# Shaping a minibinder for an NTF2 family protein

An arginine sits on one of this target's helices, close to a pair of tyrosines, offering a positive charge beside an aromatic surface. The target is a nuclear transport factor 2 family protein from Flavobacteriaceae, possibly one domain of it, and the binder has 92 residues.

Target: MLSTVLLLAVLACKESNEIDFDKEKQAILKLHKAQRDYHFDKDSIAFANQLSNQFISVNKGEIKKPERSHTISRYHNYFSSVEFLKWDDISDPVIRFSNDGSMAYTIVDKIVEVSNKAIEGSLSKDKTHFAWTAIYKKYGNEWKIDCVTSTNKPVKD

Starting binder: MFKNLNDVLAVLEEIENDAGDKSAREKQEERLEKIIDYLESQSEDPDGPEQVHFKKQLERIRKVAERLKEKLGDSEKLQKLLEEILRLIEKQ

Co-folded model of the target and the binder:
């Protein structure tokens, strides 16, 4: 009786101290899926709020640390200039964690298609294949995107 | 009032549709001057996915502006305005 109670208490304590990586994976996946909604809903503020204050962007051999207000403004301009037809994963994202659960990365394979308005008799569309790594860091109880390294190529029709 | 590069492209395409109408040259000049004012007011440092879209639109603008230079060769002033547009989009 006493030995069984002590064993159960040790197991419960040990499990309460362990990182639930399935729960953390679902948290990252929820953020990932919400990014699509923010594009279609044109919510530049909600999208920028997924970025940490330490956010680093890497594209085309350049490293940038944009201010949050500039990120909001850039995405507001982008979202207002297009209608999204696709913002879709080609495959499920890879999601992996550091051993201590403080950091994660995603590998994302994405198709983005947008429609531009044209004056009289034409409607232009653009389709781009993106592949990126997003690095997440846990700040308190929240995951934030700390870095994105992105590549892209055009998609032929 | 231009909201984005789509508006610039649309106006350039309208000018192209009217390129053969020599009575429209003064209006075409005014529209190109307004495009220049808009492009000069842009102070963006694009990054990430929006940069891809932004550059595609600039390339479309460049192509229309170059076609307009060929079609509007009768007007030295329109040539200078189109060259300024090309210079401004190259600097983006």
């Amino acid at each position: 009786m006493l030995s069984t109670v002590l064993l159960l208490a040790v197991l419960a304590c040990k499990e309460s101290n362990e990182i639930d990586f399935d729960k953390e994976k679902q948290a990252i996946l929820k953020l990932h899926k919400a990014q699509r909604d923010y594009h279609f809903d044109k919510d530049s503020i909600a999208f920028a709020n997924q970025l940490s204050n330490q956010f680093i962007s890497v594209n085309k051999g350049e490293i940038k640390k944009p201010e949050r207000s500039h990120t909001i403004s850039r995405y507001h301009n982008y979202f207002s200039s297009v209608e999204f037809l696709k913002w879709d994963d080609i495959s499920d994202p890879v999601i992996r964690f550091s051993n201590d659960g403080s950091m994660a990365y995603t590998i994302v394979d994405k198709i983005v298609e947008v429609s531009n308005k044209a004056i009289e008799g034409s409607l232009s569309k653009d389709k781009t294949h993106f592949a990126w790594t997003a690095i997440y860091k846990k700040y308190g109880n929240e995951w934030k995107i700390d870095c994105v390294t992105s590549t892209n190529k055009p998609v032929k029709d | 009032m231009f909201k984005n590069l789509n508006d610039v492209l649309a106006v350039l395409e309208e000018i192209e549709n009217d390129a053969g109408d020599k009575s429209a040259r003064e209006k075409q000049e005014e529209r190109l001057e307004k495009i220049i004012d808009y492009l000069e007011s842009q102070s963006e440092d694009p990054d990430g996915p929006e940069q891809v879209h932004f550059k595609k639109q600039l390339e479309r603008i460049r192509k229309v502006a170059e076609r307009l230079k060929e079609k509007l060769g009768d007007s030295e002033k329109l040539q200078k305005l189109l060259e300024e547009i090309l210079r401004l989009i190259e600097k983006q």

That arginine is target R74, and binder E50 initially lies against it, Y75 and Y78. All structures here are computed, and each outcome reflects how a model rates the predicted interface, with nothing measured. Every round starts from the best design so far and is compared with it.

## Helices 1 and 3

Round 1. What does K55R do in binder helix 3?

Result: The predicted effect is neutral, and the swap is dropped. Binder K55 has no lasting contact with the target. Arginine reaches target K60, but the repulsion of like charges may cancel any benefit from touching it.

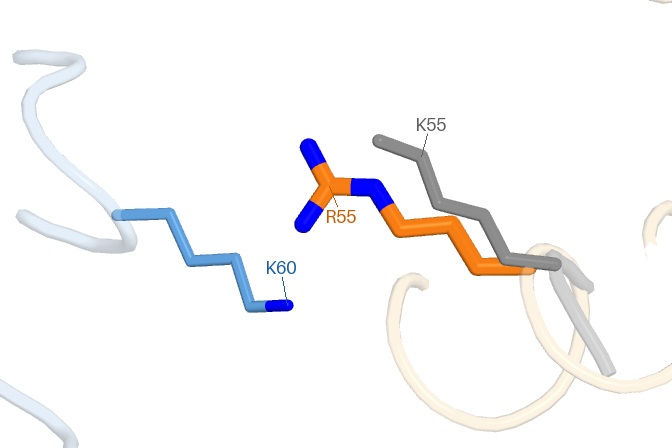
Binder K55R beside target K60, with the old side chain gray, the new one orange and target residues blue. In every panel, a dashed line is a polar contact in that particular model; the text counts only contacts that most of the models share.

Round 2. How does the binder fare with E14V/R60T?

Result: The predicted effect is strongly negative, and neither swap is kept. Binder E14 has no regular target partner, while binder R60 forms a salt bridge with target D126. Threonine cannot supply that charge, which may matter, but the variant cannot be placed reliably and the swaps are not tested separately.

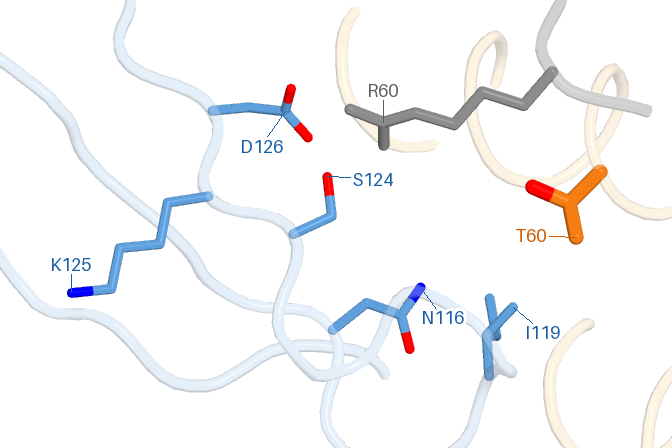
Binder R60T with target N116, I119, S124, K125 and D126.

Round 3. What follows from N6Q/E50A?

Result: A large negative effect is predicted, so the starting design stays. Binder N6 hydrogen-bonds to the backbone of target S81, and binder E50 to target Y75. Glutamine lengthens the former side chain and alanine strips away the latter's polar end. With no trustworthy pose, this round cannot divide the blame.

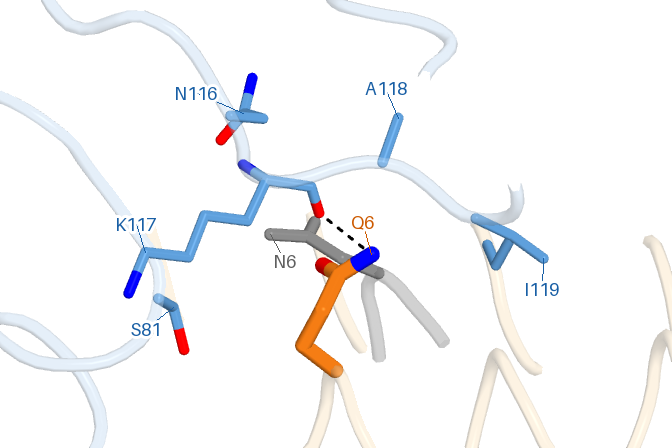
Binder N6Q with target S81, N116, K117, A118 and I119.

## The loop before helix 3 and the edge near target K60

Round 4. What happens with D47S in the binder's loop?

Result: The predicted effect is positive, and S47 is carried forward. Aspartate hydrogen-bonds to target S57 and N59 and rests against K64. With serine the binder shifts, and position 47 makes backbone hydrogen bonds with target S57 and Y75. Binder K3 and N4 also gain contacts with target S80, though some other contacts go. A small, uncharged residue seems to let the binder seat differently.

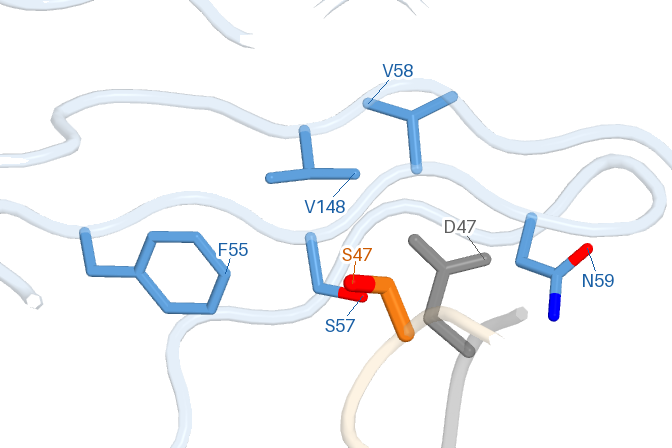
Binder D47S with target F55, S57, V58, N59 and V148, the old binder laid onto the new pose.

Round 5. What comes of L9Y/K55E?

Result: The pair has a positive predicted effect and joins the best design so far. Binder position 9 makes no consistent contact before or after, whereas E55 forms a salt bridge with target K60. Binder N6 also gains a hydrogen bond to target N116, and binder S47 one to T71. Opposite charges offer a plausible explanation, consistent with arginine's failure to help in round 1, but Y9 may contribute.

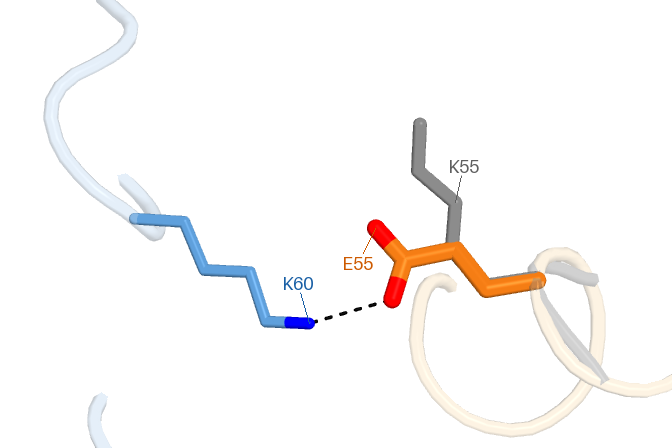
Binder K55E beside target K60.

Round 6. How does Q51R play out in helix 3?

Result: Its predicted effect is negative, and Q51 stays. The glutamine only grazes target N59 and R74. Arginine hydrogen-bonds to N59 and pairs with target E62, but also approaches the positive K60, and binder S47 loses its bond to target T71. Those costs may outweigh the added contacts.

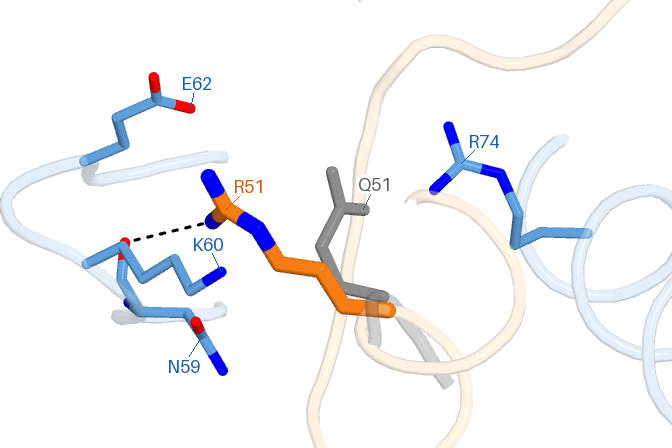
Binder Q51R with target N59, K60, E62 and R74.

## Helix 1 and other contacts around the target's helix

Round 7. What does N6Q/A10L do to the interface?

Result: The predicted effect is negative by a wide margin, and both swaps are discarded. Binder Q6 trades asparagine's hydrogen bonds to target N116 and the S81 backbone for one to the K117 backbone. Binder L10 meets target K117, A118 and I119, where alanine made no regular contact. Binder L5 loses its backbone bond to target N77, suggesting that the added bulk displaces helix 1.

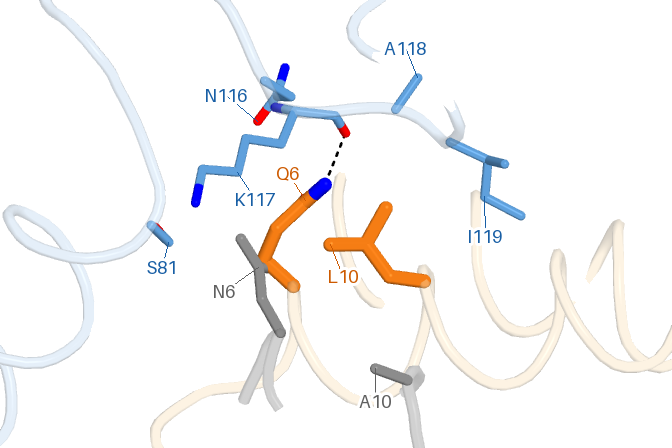
Binder N6Q/A10L with target S81, N116, K117, A118 and I119.

Round 8. What about P46M in the loop?

Result: The prediction shows a negative effect, so P46 remains. Proline leans on target K64. Methionine makes a backbone hydrogen bond there and reaches target R74, but binder N4 loses its hold on target N77 and S80. Proline's rigidity may help position the binder as a whole.

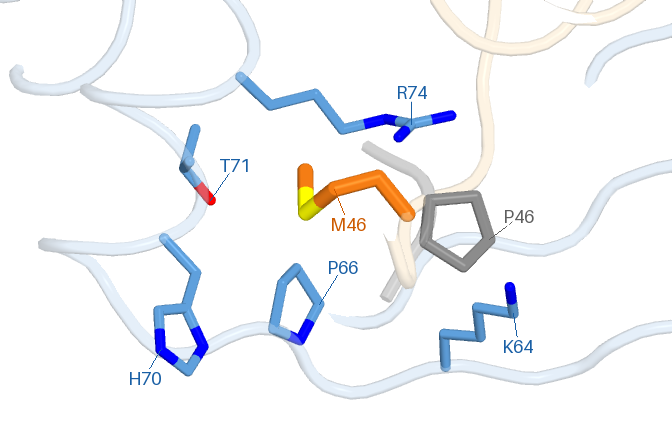
Binder P46M with target K64, P66, H70, T71 and R74.

Round 9. How does A10L fare alone?

Result: The predicted effect is strongly negative, and the swap is rejected. Binder L10 merely brushes target A118, while binder N4 and L5 lose contacts with target N77, and binder S47 with T71. As in round 7, leucine appears to disturb how helix 1 sits.

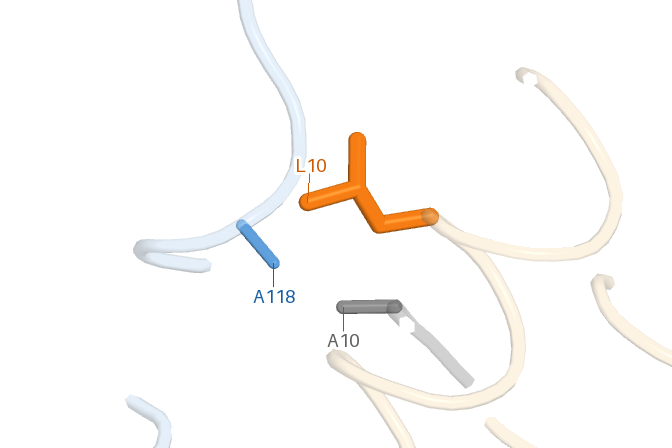
Binder A10L beside target A118.

Round 10. What is the effect of Q57E in helix 3?

Result: It is predicted to be large and negative, so Q57 stays. Both side chains hydrogen-bond to target N77 and S81, and these contacts alone do not explain the drop. Binder E50 does lose a salt bridge with target R74. A charge between neutral partners may be costly, since it must shed water without a countercharge.

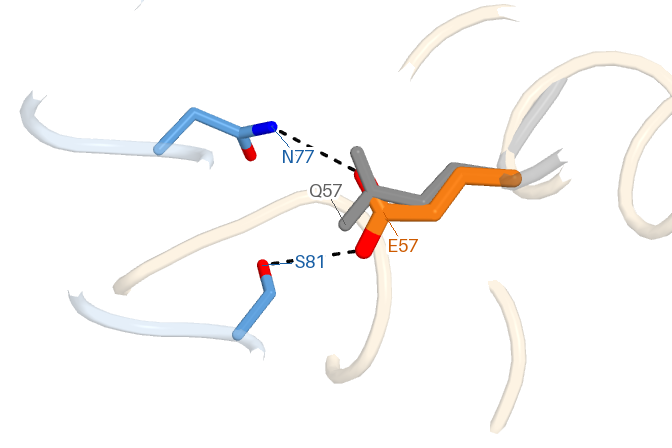
Binder Q57E with target N77 and S81.

Round 11. What does N6Q do by itself?

Result: A sharply negative effect is predicted, and N6 is retained. Asparagine links the target's S81 backbone and N116 while touching A118. Glutamine yields no dependable pose. It offers the same amide one carbon farther out, so reach probably matters, in keeping with rounds 3 and 7.

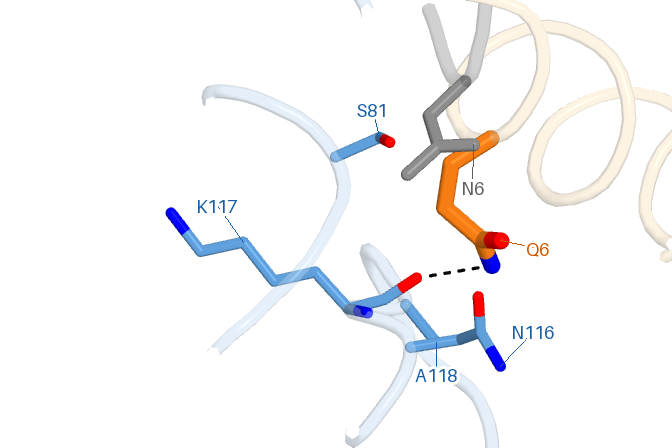
Binder N6Q with target S81, N116, K117 and A118.

## Around target R74, Y75 and Y78

Round 12. How does the design respond to E44N/H53N?

Result: The predicted effect is positive, and both swaps are adopted. Binder position 44 only skims target R74 with either side chain. Binder N53 keeps histidine's contact with target Y78 but gives up V82 and a hydrogen bond to S81. The contacts do not account for the gain, and neither swap can be credited alone.

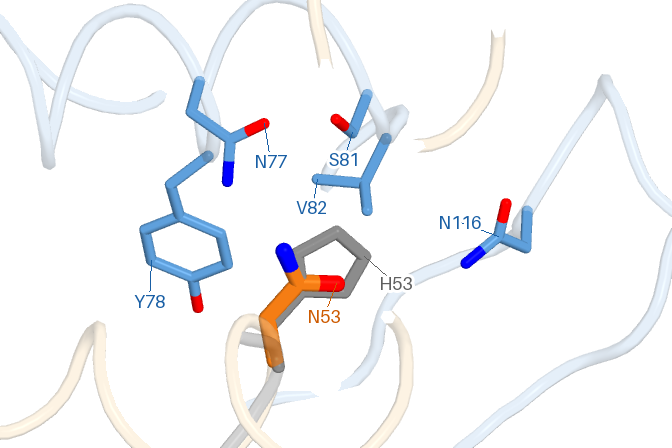
Binder H53N with target N77, Y78, S81, V82 and N116.

Round 13. What happens with S47L?

Result: The swap has a large negative predicted effect and is dropped. Binder S47 nestles against target T71 and Y75, hydrogen-bonding to T71. Leucine extends to P66 and R74 but cannot make that side-chain bond. Since serine also beats aspartate, the spot appears to suit something small, polar and uncharged.

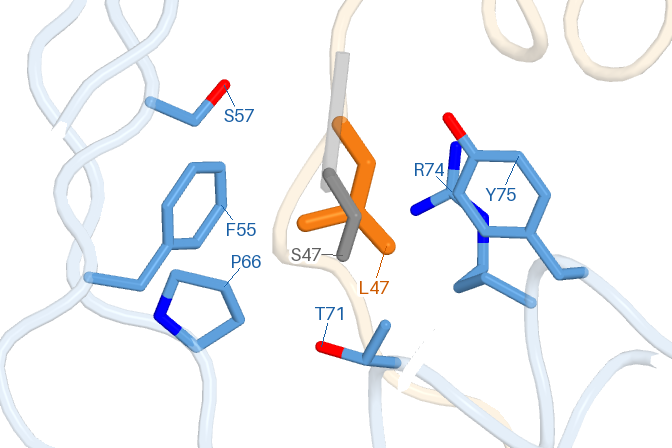
Binder S47L with target F55, S57, P66, T71, R74 and Y75.

Round 14. How does E50A fare on its own?

Result: Here the predicted effect is heavily negative, so E50 stays. Alanine still touches target Y75 and Y78 but loses R74, salt bridge included. Glutamate probably fits because its carbon chain lies against the rings while its carboxylate meets the arginine.

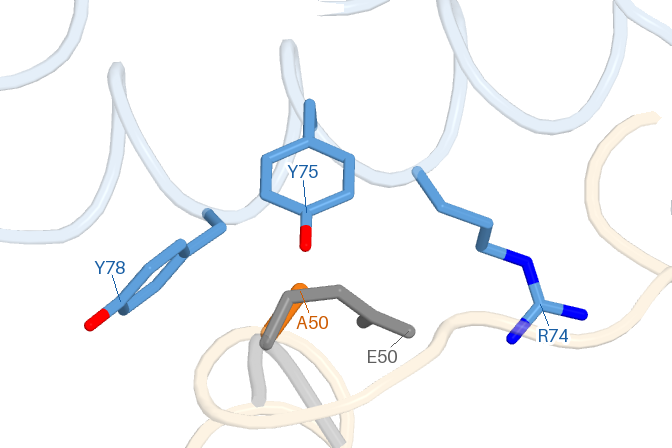
Binder E50A with target R74, Y75 and Y78.

## Helix 3 and the target's strands

Round 15. What follows from N17R/Q51R?

Result: The predicted effect is strongly negative, and neither is kept. Binder position 17 stays clear of lasting contacts. Binder R51 preserves the hydrogen bond glutamine now makes to target N59 and pairs with E62, but sits near the positive K60 and K64. Binder N4 and L5 lose contacts with target N77. This echoes round 6, though R17 may share the blame.

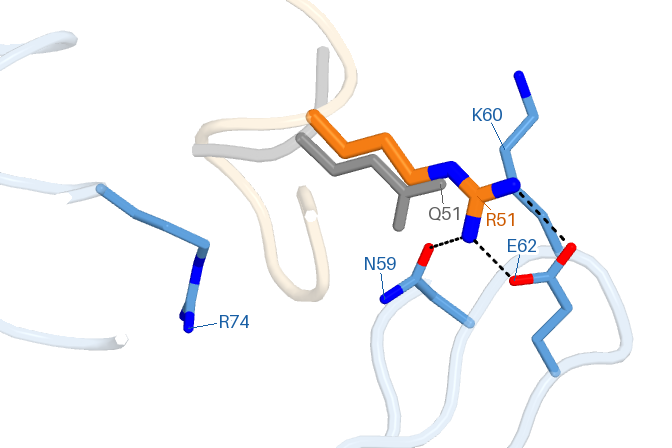
Binder Q51R with target N59, K60, E62 and R74.

Round 16. What does K56R change?

Result: A positive effect is predicted, and R56 enters the best design so far. Lysine forms a salt bridge with target D126, whereas arginine lies against D126 and hydrogen-bonds to T128. Binder N6 also gains a bond to the target's K117 backbone. Arginine's broad, flat end may suit this strand, though lysine made similar contacts in the starting design.

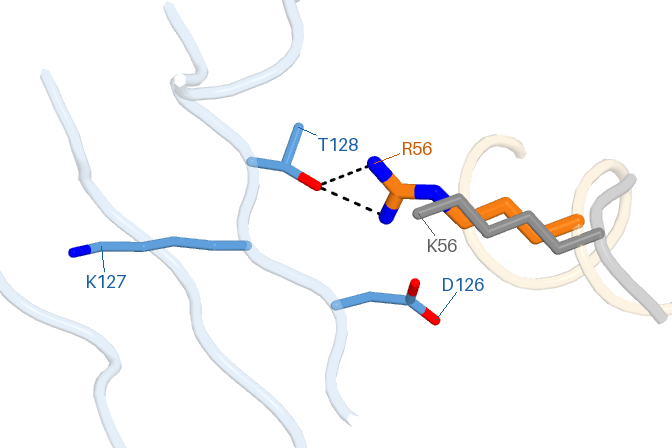
Binder K56R with target D126, K127 and T128.

## What this target wants

The best design overall carries L9Y/E44N/D47S/H53N/K55E/K56R. Its predicted effect relative to the start is strongly positive, and its interface is modelled with confidence.

Best design: MFKNLNDVYAVLEEIENDAGDKSAREKQEERLEKIIDYLESQSNDPSGPEQVNFERQLERIRKVAERLKEKLGDSEKLQKLLEEILRLIEKQ

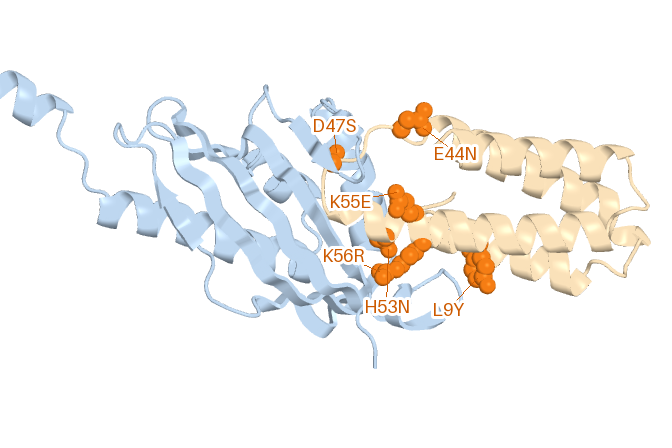
The whole final complex, with the target pale blue, the binder pale orange and side chains that differ from the start as orange spheres.

Along the target's helix, the predictions favor binder E50 against R74, Y75 and Y78, a small polar S47 at T71, a neutral Q57 at N77 and S81, and the short amide of N6 between S81 and N116. They also prefer proline at binder position 46 and arginine at 56, beside target D126 and T128.

Support is less direct for binder E55 opposite target K60, binder R60 opposite target D126, and binder Y9, N44 and N53, all tested only in pairs. Binder P49 and V52 cover target F130 but are never varied.

The predictions argue against leucine at binder positions 10 and 47, glutamine at 6, methionine at 46, alanine at 50, arginine at 51 and glutamate at 57. Larger side chains often add local contacts here while costing hydrogen bonds elsewhere, so each swap needs judging across the whole interface.